The target was the growth inhibitor PemK from Alphaproteobacteria. Its binding site spanned strands, proline-rich loops and a helical face, mixing nonpolar patches with charged side chains.

Target sequence: MLYYPRPGEILICRYDEVVIEPEMRKARPALVVGPRLRRRGRLVTIVPLSTTDPEPPKAYHCRIALAEPLPLPFDSPVMWAKCDLVSSVSLDRLDRFKLPRRRGDQGRQWATGRVEPAQLRDVRAAILCGLGLDSLTKWL

Starting antibody Fv: VH: QVQLQQWGAGLLKPSETLSLTCAVYGGSISGYLRSWIRQPPGKGLEWIGEIYEKRYRRYNPSLKSRVTMSVDTSKNQFSLKVSSVTAADTAVYFCARLAKGKNFFAVWGKGTTVTVSS VL: QSVLTQPPSASGTPGQRVSISCSGSSSNIGLNPVWWYQQLPGTAPKLLIFDNDERPSGVPDRFSGSKSGTSASLAISGLRSEDEADYYCAALDSSHFLTVFGTGTKVTVL

All structures and binding effects described here were predicted by computation, and none was measured in a laboratory. HC and LC mark the antibody's heavy and light chains, each numbered sequentially. Every round began from the parent, the highest-ranked design at that point.

## Round 1: HC 100 and 102

HC Lys100→Arg with HC Lys102→Gly ranked far lower than the parent. Lys100 had rested against PemK Ala67, while Lys102 only grazed PemK Ala65. The variant could not be placed reliably on the target, and the loss could not be assigned to either replacement.

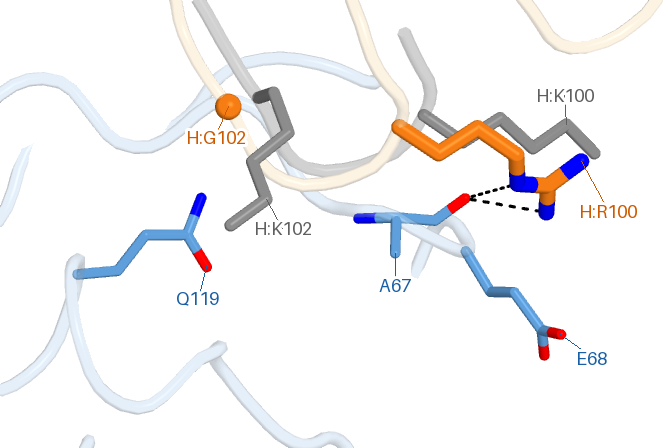
HC Lys100→Arg and Lys102→Gly, with old side chains gray, new ones orange, and PemK Ala67, Glu68 and Gln119 blue. The close-ups each come from a single predicted structure, whose polar contacts are dashed; the discussion ignores those that don't recur across predictions.

## Round 2: HC 101

HC Gly101→Trp was predicted to diminish binding sharply. The glycine backbone had hydrogen-bonded to PemK Gln119, but no dependable complex emerged with tryptophan. Glycine fits tight spaces and unusual backbone angles, so a large ring may have crowded the interface or distorted the loop.

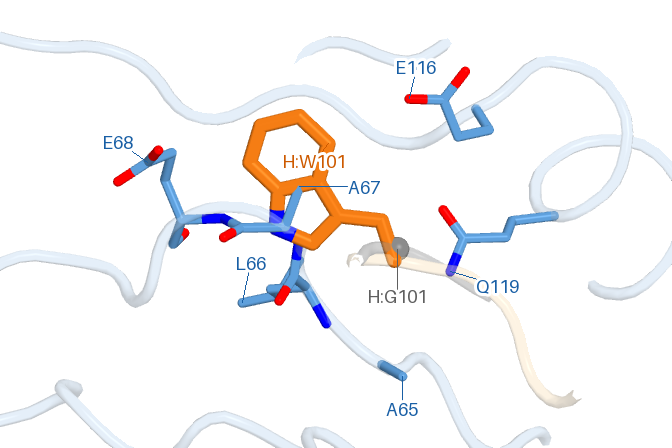
HC Gly101→Trp overlaid on the parent's pose, near PemK Ala65, Ala67, Glu116 and Gln119.

## Round 3: HC 52

HC Tyr52→Arg was expected to reduce affinity greatly. Tyrosine had lain against PemK Pro69 and Pro77, whereas the variant's binding geometry was uncertain. A charged group was probably a poor partner for these nonpolar rings.

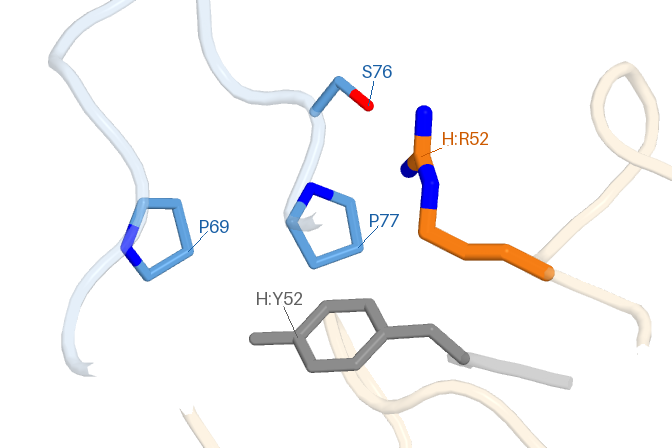
HC Tyr52→Arg beside PemK Pro69, Ser76 and Pro77.

## Round 4: HC 56 and 102

Together, HC Tyr56→Asp and HC Lys102→Trp were predicted to be strongly deleterious. Tyr56 had covered PemK Pro77 and Val78, while Lys102 hardly reached the target. Putting a carboxylate on that hydrophobic patch was a plausible cause, although the paired replacements and lack of a trustworthy pose left this unresolved.

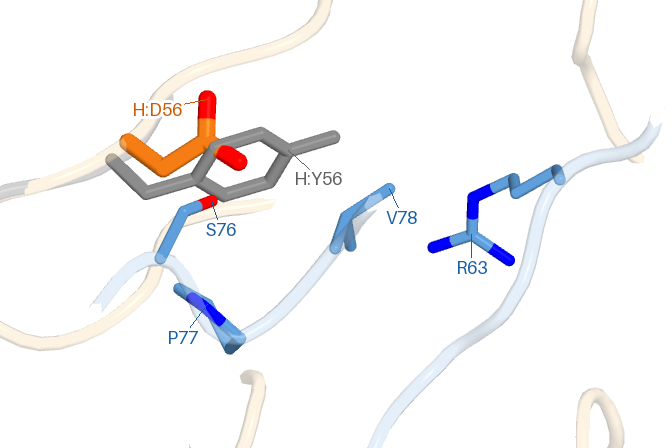
HC Tyr56→Asp superimposed on the parent's pose, with PemK Arg63, Pro77 and Val78.

## Round 5: HC 50 and LC 95

The combination of HC Glu50→Asp and LC Ser95→Ile ranked much lower. Glu50 had formed a salt bridge with PemK Arg63, and Ser95 had brushed PemK Pro57. Aspartate keeps the charge but is one carbon shorter, so it may have fallen out of reach. No reliable structure supported this, and the isoleucine could also have contributed.

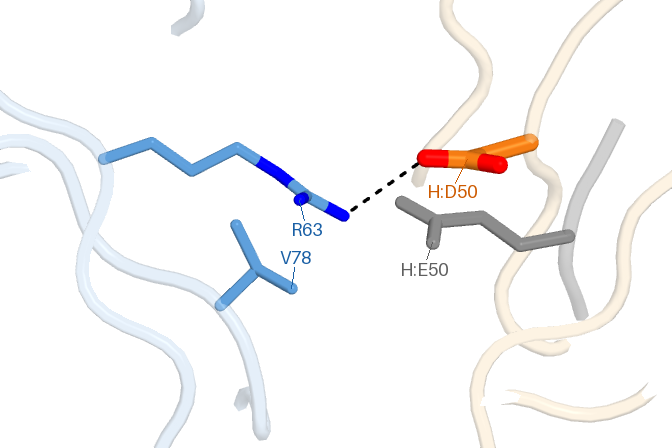
HC Glu50→Asp near PemK Arg63 and Val78.

## Round 6: HC 58

A large reduction in affinity was expected from HC Arg58→Gly. Arginine had made a salt bridge with PemK Asp53, and the variant had no well-defined placement. Leaving that aspartate without a partner was a likely cost. The starting design remained the parent.

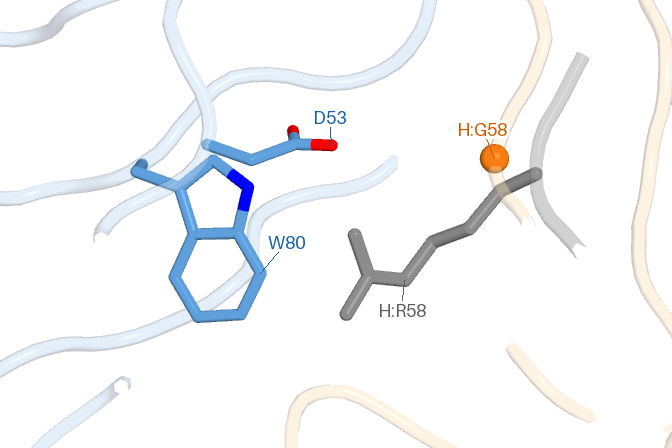
HC Arg58→Gly with PemK Asp53 and Trp80.

## Round 7: LC 97

LC Phe97→Gly was predicted to boost binding and was carried forward. Phenylalanine had pressed against PemK Pro54, Pro57 and Trp80, whereas glycine only skimmed the latter two. Reduced contact did not explain the gain, though removing the ring may have let the loop settle with less strain.

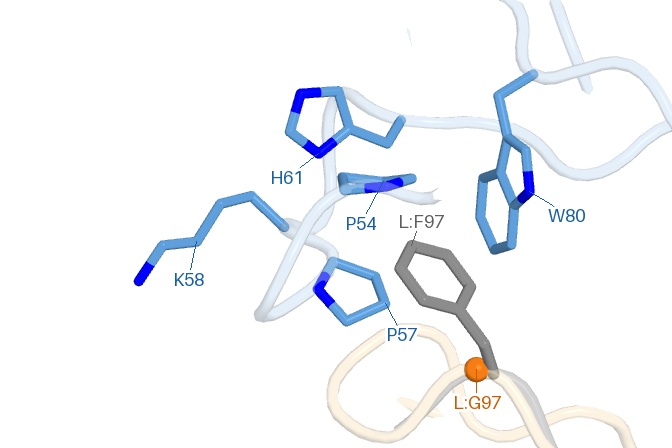
LC Phe97→Gly among PemK Pro54, Pro57 and Trp80.

## Round 8: LC 33

LC Pro33→Ser was expected to enhance affinity and joined the parent. Proline had leaned on PemK Asp122, while serine hydrogen-bonded to PemK Arg121. Elsewhere, LC Leu31 gained packing against PemK Ala125, as did LC Asp51 against PemK Ala118, and HC Arg55 lost its packing against PemK Asp75. A small polar residue probably suited this charged stretch of helix.

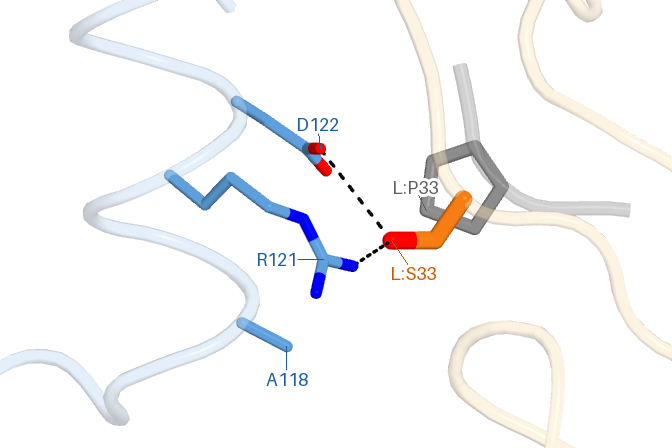
LC Pro33→Ser facing PemK Ala118, Arg121 and Asp122.

## Round 9: HC 58 and LC 96

HC Arg58→Lys with LC His96→Leu ranked higher, and both were kept. In this parent, Arg58 had sat near the like charge of PemK Arg63. Lysine did too, but also formed a salt bridge with PemK Asp53. At LC 96, both residues only brushed PemK Pro57. The salt bridge may have helped, but neither replacement was tested alone here.

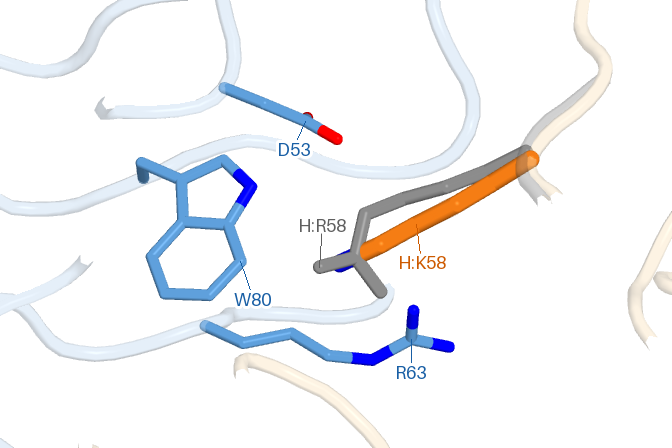
HC Arg58→Lys near PemK Asp53, Arg63 and Trp80.

## Round 10: LC 52

LC Asn52→Ser was predicted to be neutral and was not retained. Asparagine had scarcely reached PemK Arg121, and serine made no lasting contact. LC Ser33 also lost its hydrogen bond to that arginine, suggesting that this bond alone did not account for round 8.

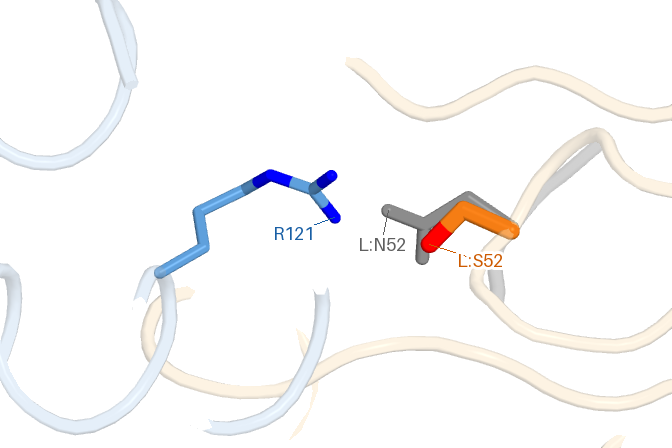
LC Asn52→Ser beside PemK Arg121.

## Round 11: HC 101 and LC 31

Pairing HC Gly101→Glu with LC Leu31→Phe was predicted to diminish binding severely. Gly101 had lightly touched PemK Ala65 through Ala67, Glu116 and Gln119, while Leu31 had nestled against PemK Ala59, Cys129 and Thr137. No convincing complex was obtained. Either larger side chain might have clashed, and the glutamate might also have been repelled by PemK Glu116.

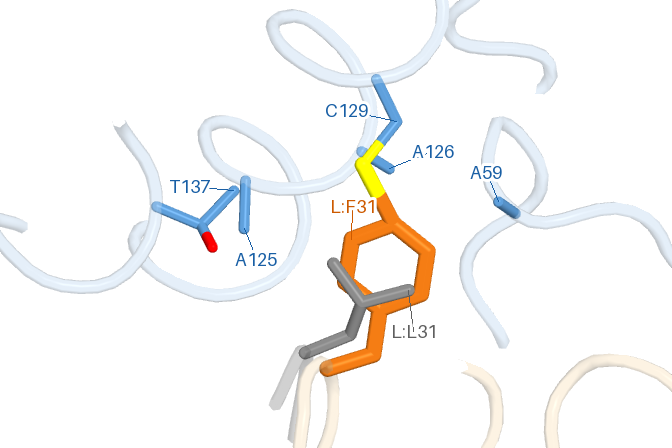
LC Leu31→Phe among PemK Ala59, Ala125, Cys129 and Thr137.

## Round 12: HC 33

HC Leu33→Ile ranked about level with the parent, which kept its leucine. Leucine had contacted PemK Pro77 and Val78, and isoleucine retained only the proline contact. The position appeared to tolerate a modest change in hydrophobic shape.

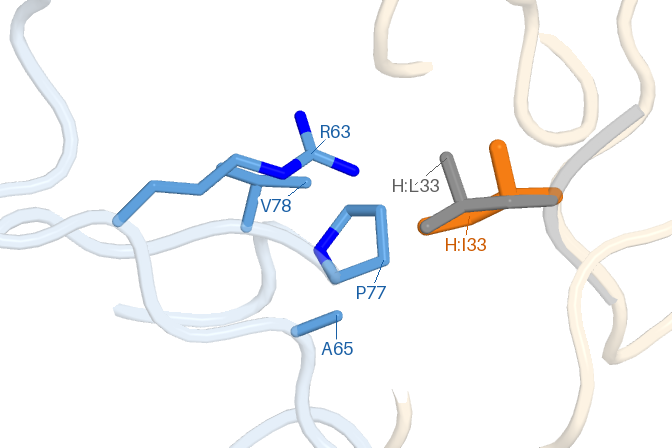
HC Leu33→Ile next to PemK Pro77 and Val78.

## Round 13: LC 94

LC Ser94→Asn was predicted to be beneficial and became part of the parent. Serine had only skirted PemK Pro57 through Ala59 and His61. Asparagine packed against PemK Ala59 and hydrogen-bonded to its backbone, presumably thanks to the amide's longer reach.

Elsewhere, HC Asn103 gained packing against PemK Arg63, and HC Lys58 was no longer close to that positive charge. The LC Gly30 backbone also gained a hydrogen bond to PemK Thr137.

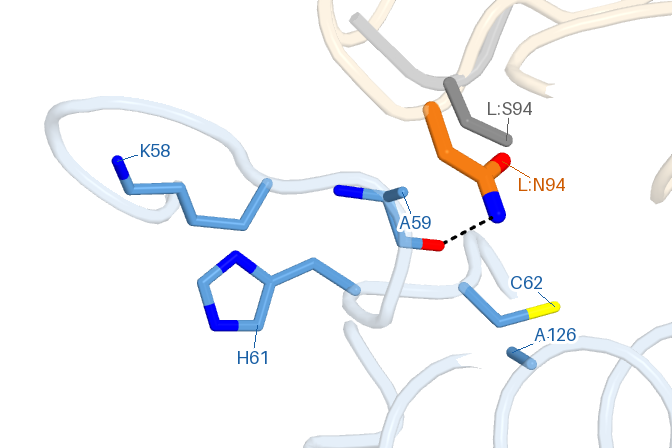
LC Ser94→Asn alongside PemK Lys58, Ala59 and His61.

## Round 14: HC 101 and LC 94

With HC Gly101→Phe and LC Asn94→Met, the design ranked far lower. In the parent, these positions had hydrogen-bonded to PemK Gln119 and Ala59, respectively, but the variant's pose was too uncertain to interpret. Methionine lacks asparagine's amide, and phenylalanine added bulk as in round 2, so either could have been responsible.

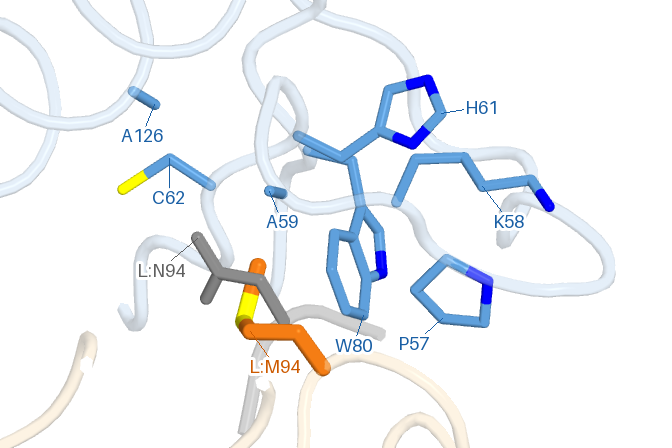
LC Asn94→Met near PemK Lys58, Ala59 and His61.

## Round 15: HC 58

The reversal HC Lys58→Arg was expected to leave affinity about unchanged, so lysine stayed. Both residues formed a salt bridge with PemK Asp53. Arginine traded packing against that aspartate for packing against PemK Trp80 and approached the like charge of PemK Arg63. This tie cautioned against crediting lysine alone for round 9.

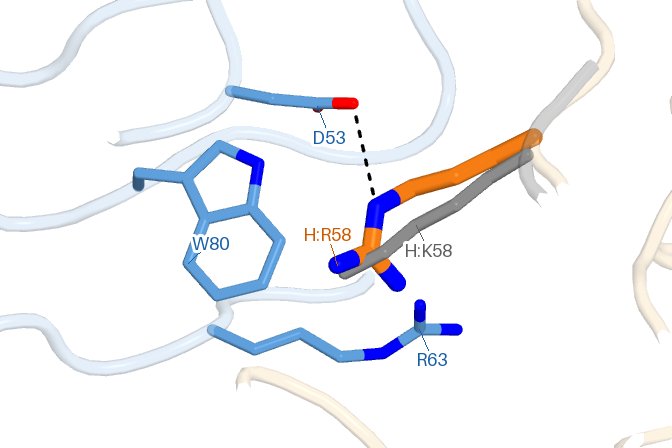
HC Lys58→Arg with PemK Asp53, Arg63 and Trp80.

## Round 16: HC 52

Little change in binding was predicted for HC Tyr52→Val, and tyrosine was kept. Valine held the contact with PemK Pro77 but not Pro69. HC Tyr56 shifted from PemK Val78 to Trp80, HC Leu33 lost its packing against PemK Pro77, and HC Asn103 gained a hydrogen bond to the PemK Arg63 backbone. Alongside round 3, this suggested that uncharged packing mattered more here than an aromatic ring.

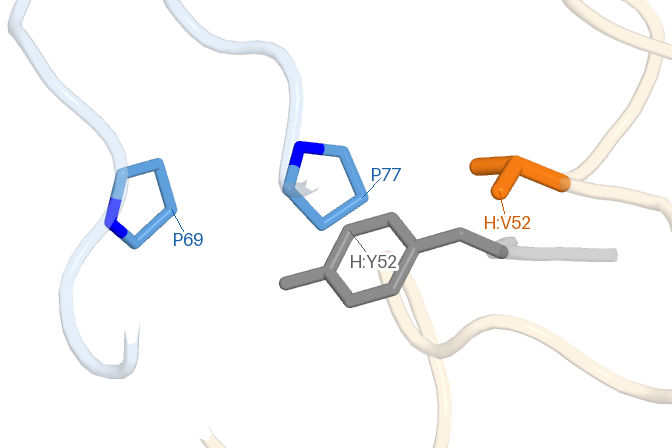
HC Tyr52→Val beside PemK Pro69 and Pro77.

## Round 17: HC 58

HC Lys58→His was predicted to be neutral and was not adopted. Histidine still packed against PemK Asp53, replaced the salt bridge with a hydrogen bond, and added contact with PemK Trp80. A polar side chain reaching the aspartate seemed sufficient, which also fitted glycine's poor result.

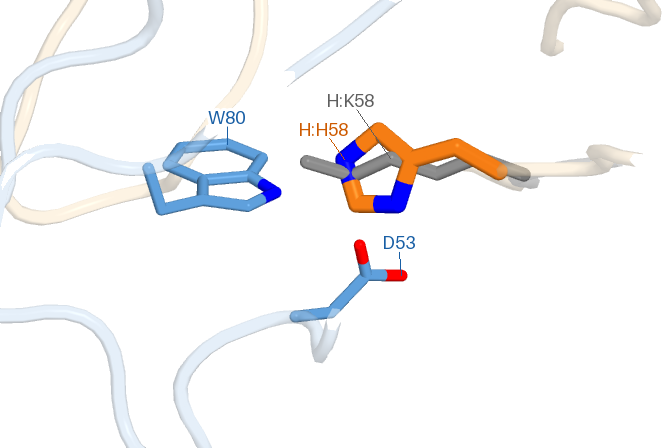
HC Lys58→His near PemK Asp53 and Trp80.

## The overall ranking

The design from round 13 ranked highest, far above the start. It carried HC Arg58→Lys together with LC Pro33→Ser, Ser94→Asn, His96→Leu and Phe97→Gly, and its interface was predicted with confidence.

Its sequence: VH: QVQLQQWGAGLLKPSETLSLTCAVYGGSISGYLRSWIRQPPGKGLEWIGEIYEKRYRKYNPSLKSRVTMSVDTSKNQFSLKVSSVTAADTAVYFCARLAKGKNFFAVWGKGTTVTVSS VL: QSVLTQPPSASGTPGQRVSISCSGSSSNIGLNSVWWYQQLPGTAPKLLIFDNDERPSGVPDRFSGSKSGTSASLAISGLRSEDEADYYCAALDNSLGLTVFGTGTKVTVL

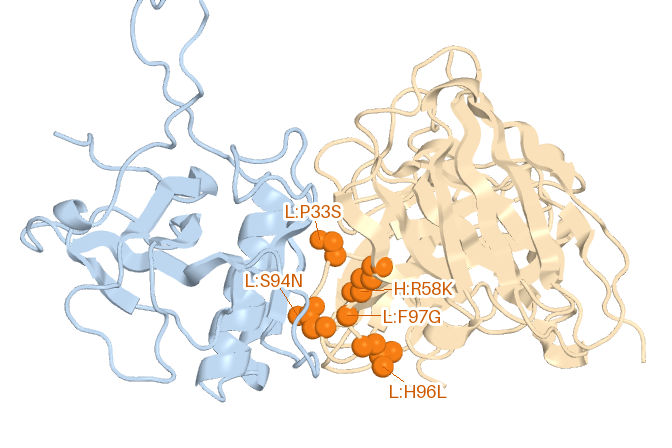
The whole final complex, with PemK pale blue, the antibody pale orange, and side chains that differ from the start as orange spheres.

## What PemK asked of a binder

On the heavy chain, the predictions favored uncharged packing around PemK Pro77 and Val78: leucine or isoleucine at HC 33, tyrosine or valine at HC 52, and probably tyrosine at HC 56. PemK Asp53 was served about equally by lysine, arginine or histidine at HC 58. Every parent also kept HC Glu50, the partner of PemK Arg63, and HC Gly101, whose backbone met PemK Gln119.

On the light chain, they favored serine at LC 33 facing PemK Arg121 and Asp122, asparagine at LC 94 reaching the PemK Ala59 backbone, and glycine over phenylalanine at LC 97. LC Leu31 supplied nonpolar contact with PemK Ala59, Ala125 and Cys129.

The clearest predicted liabilities were arginine at HC 52, glycine at HC 58 and bulk at HC 101, where only tryptophan was tested alone. Aspartate at HC 50 or 56, phenylalanine at LC 31, methionine at LC 94 and the replacements at HC 100, HC 102 and LC 95 also warranted caution, though each ranked lower only as part of a pair.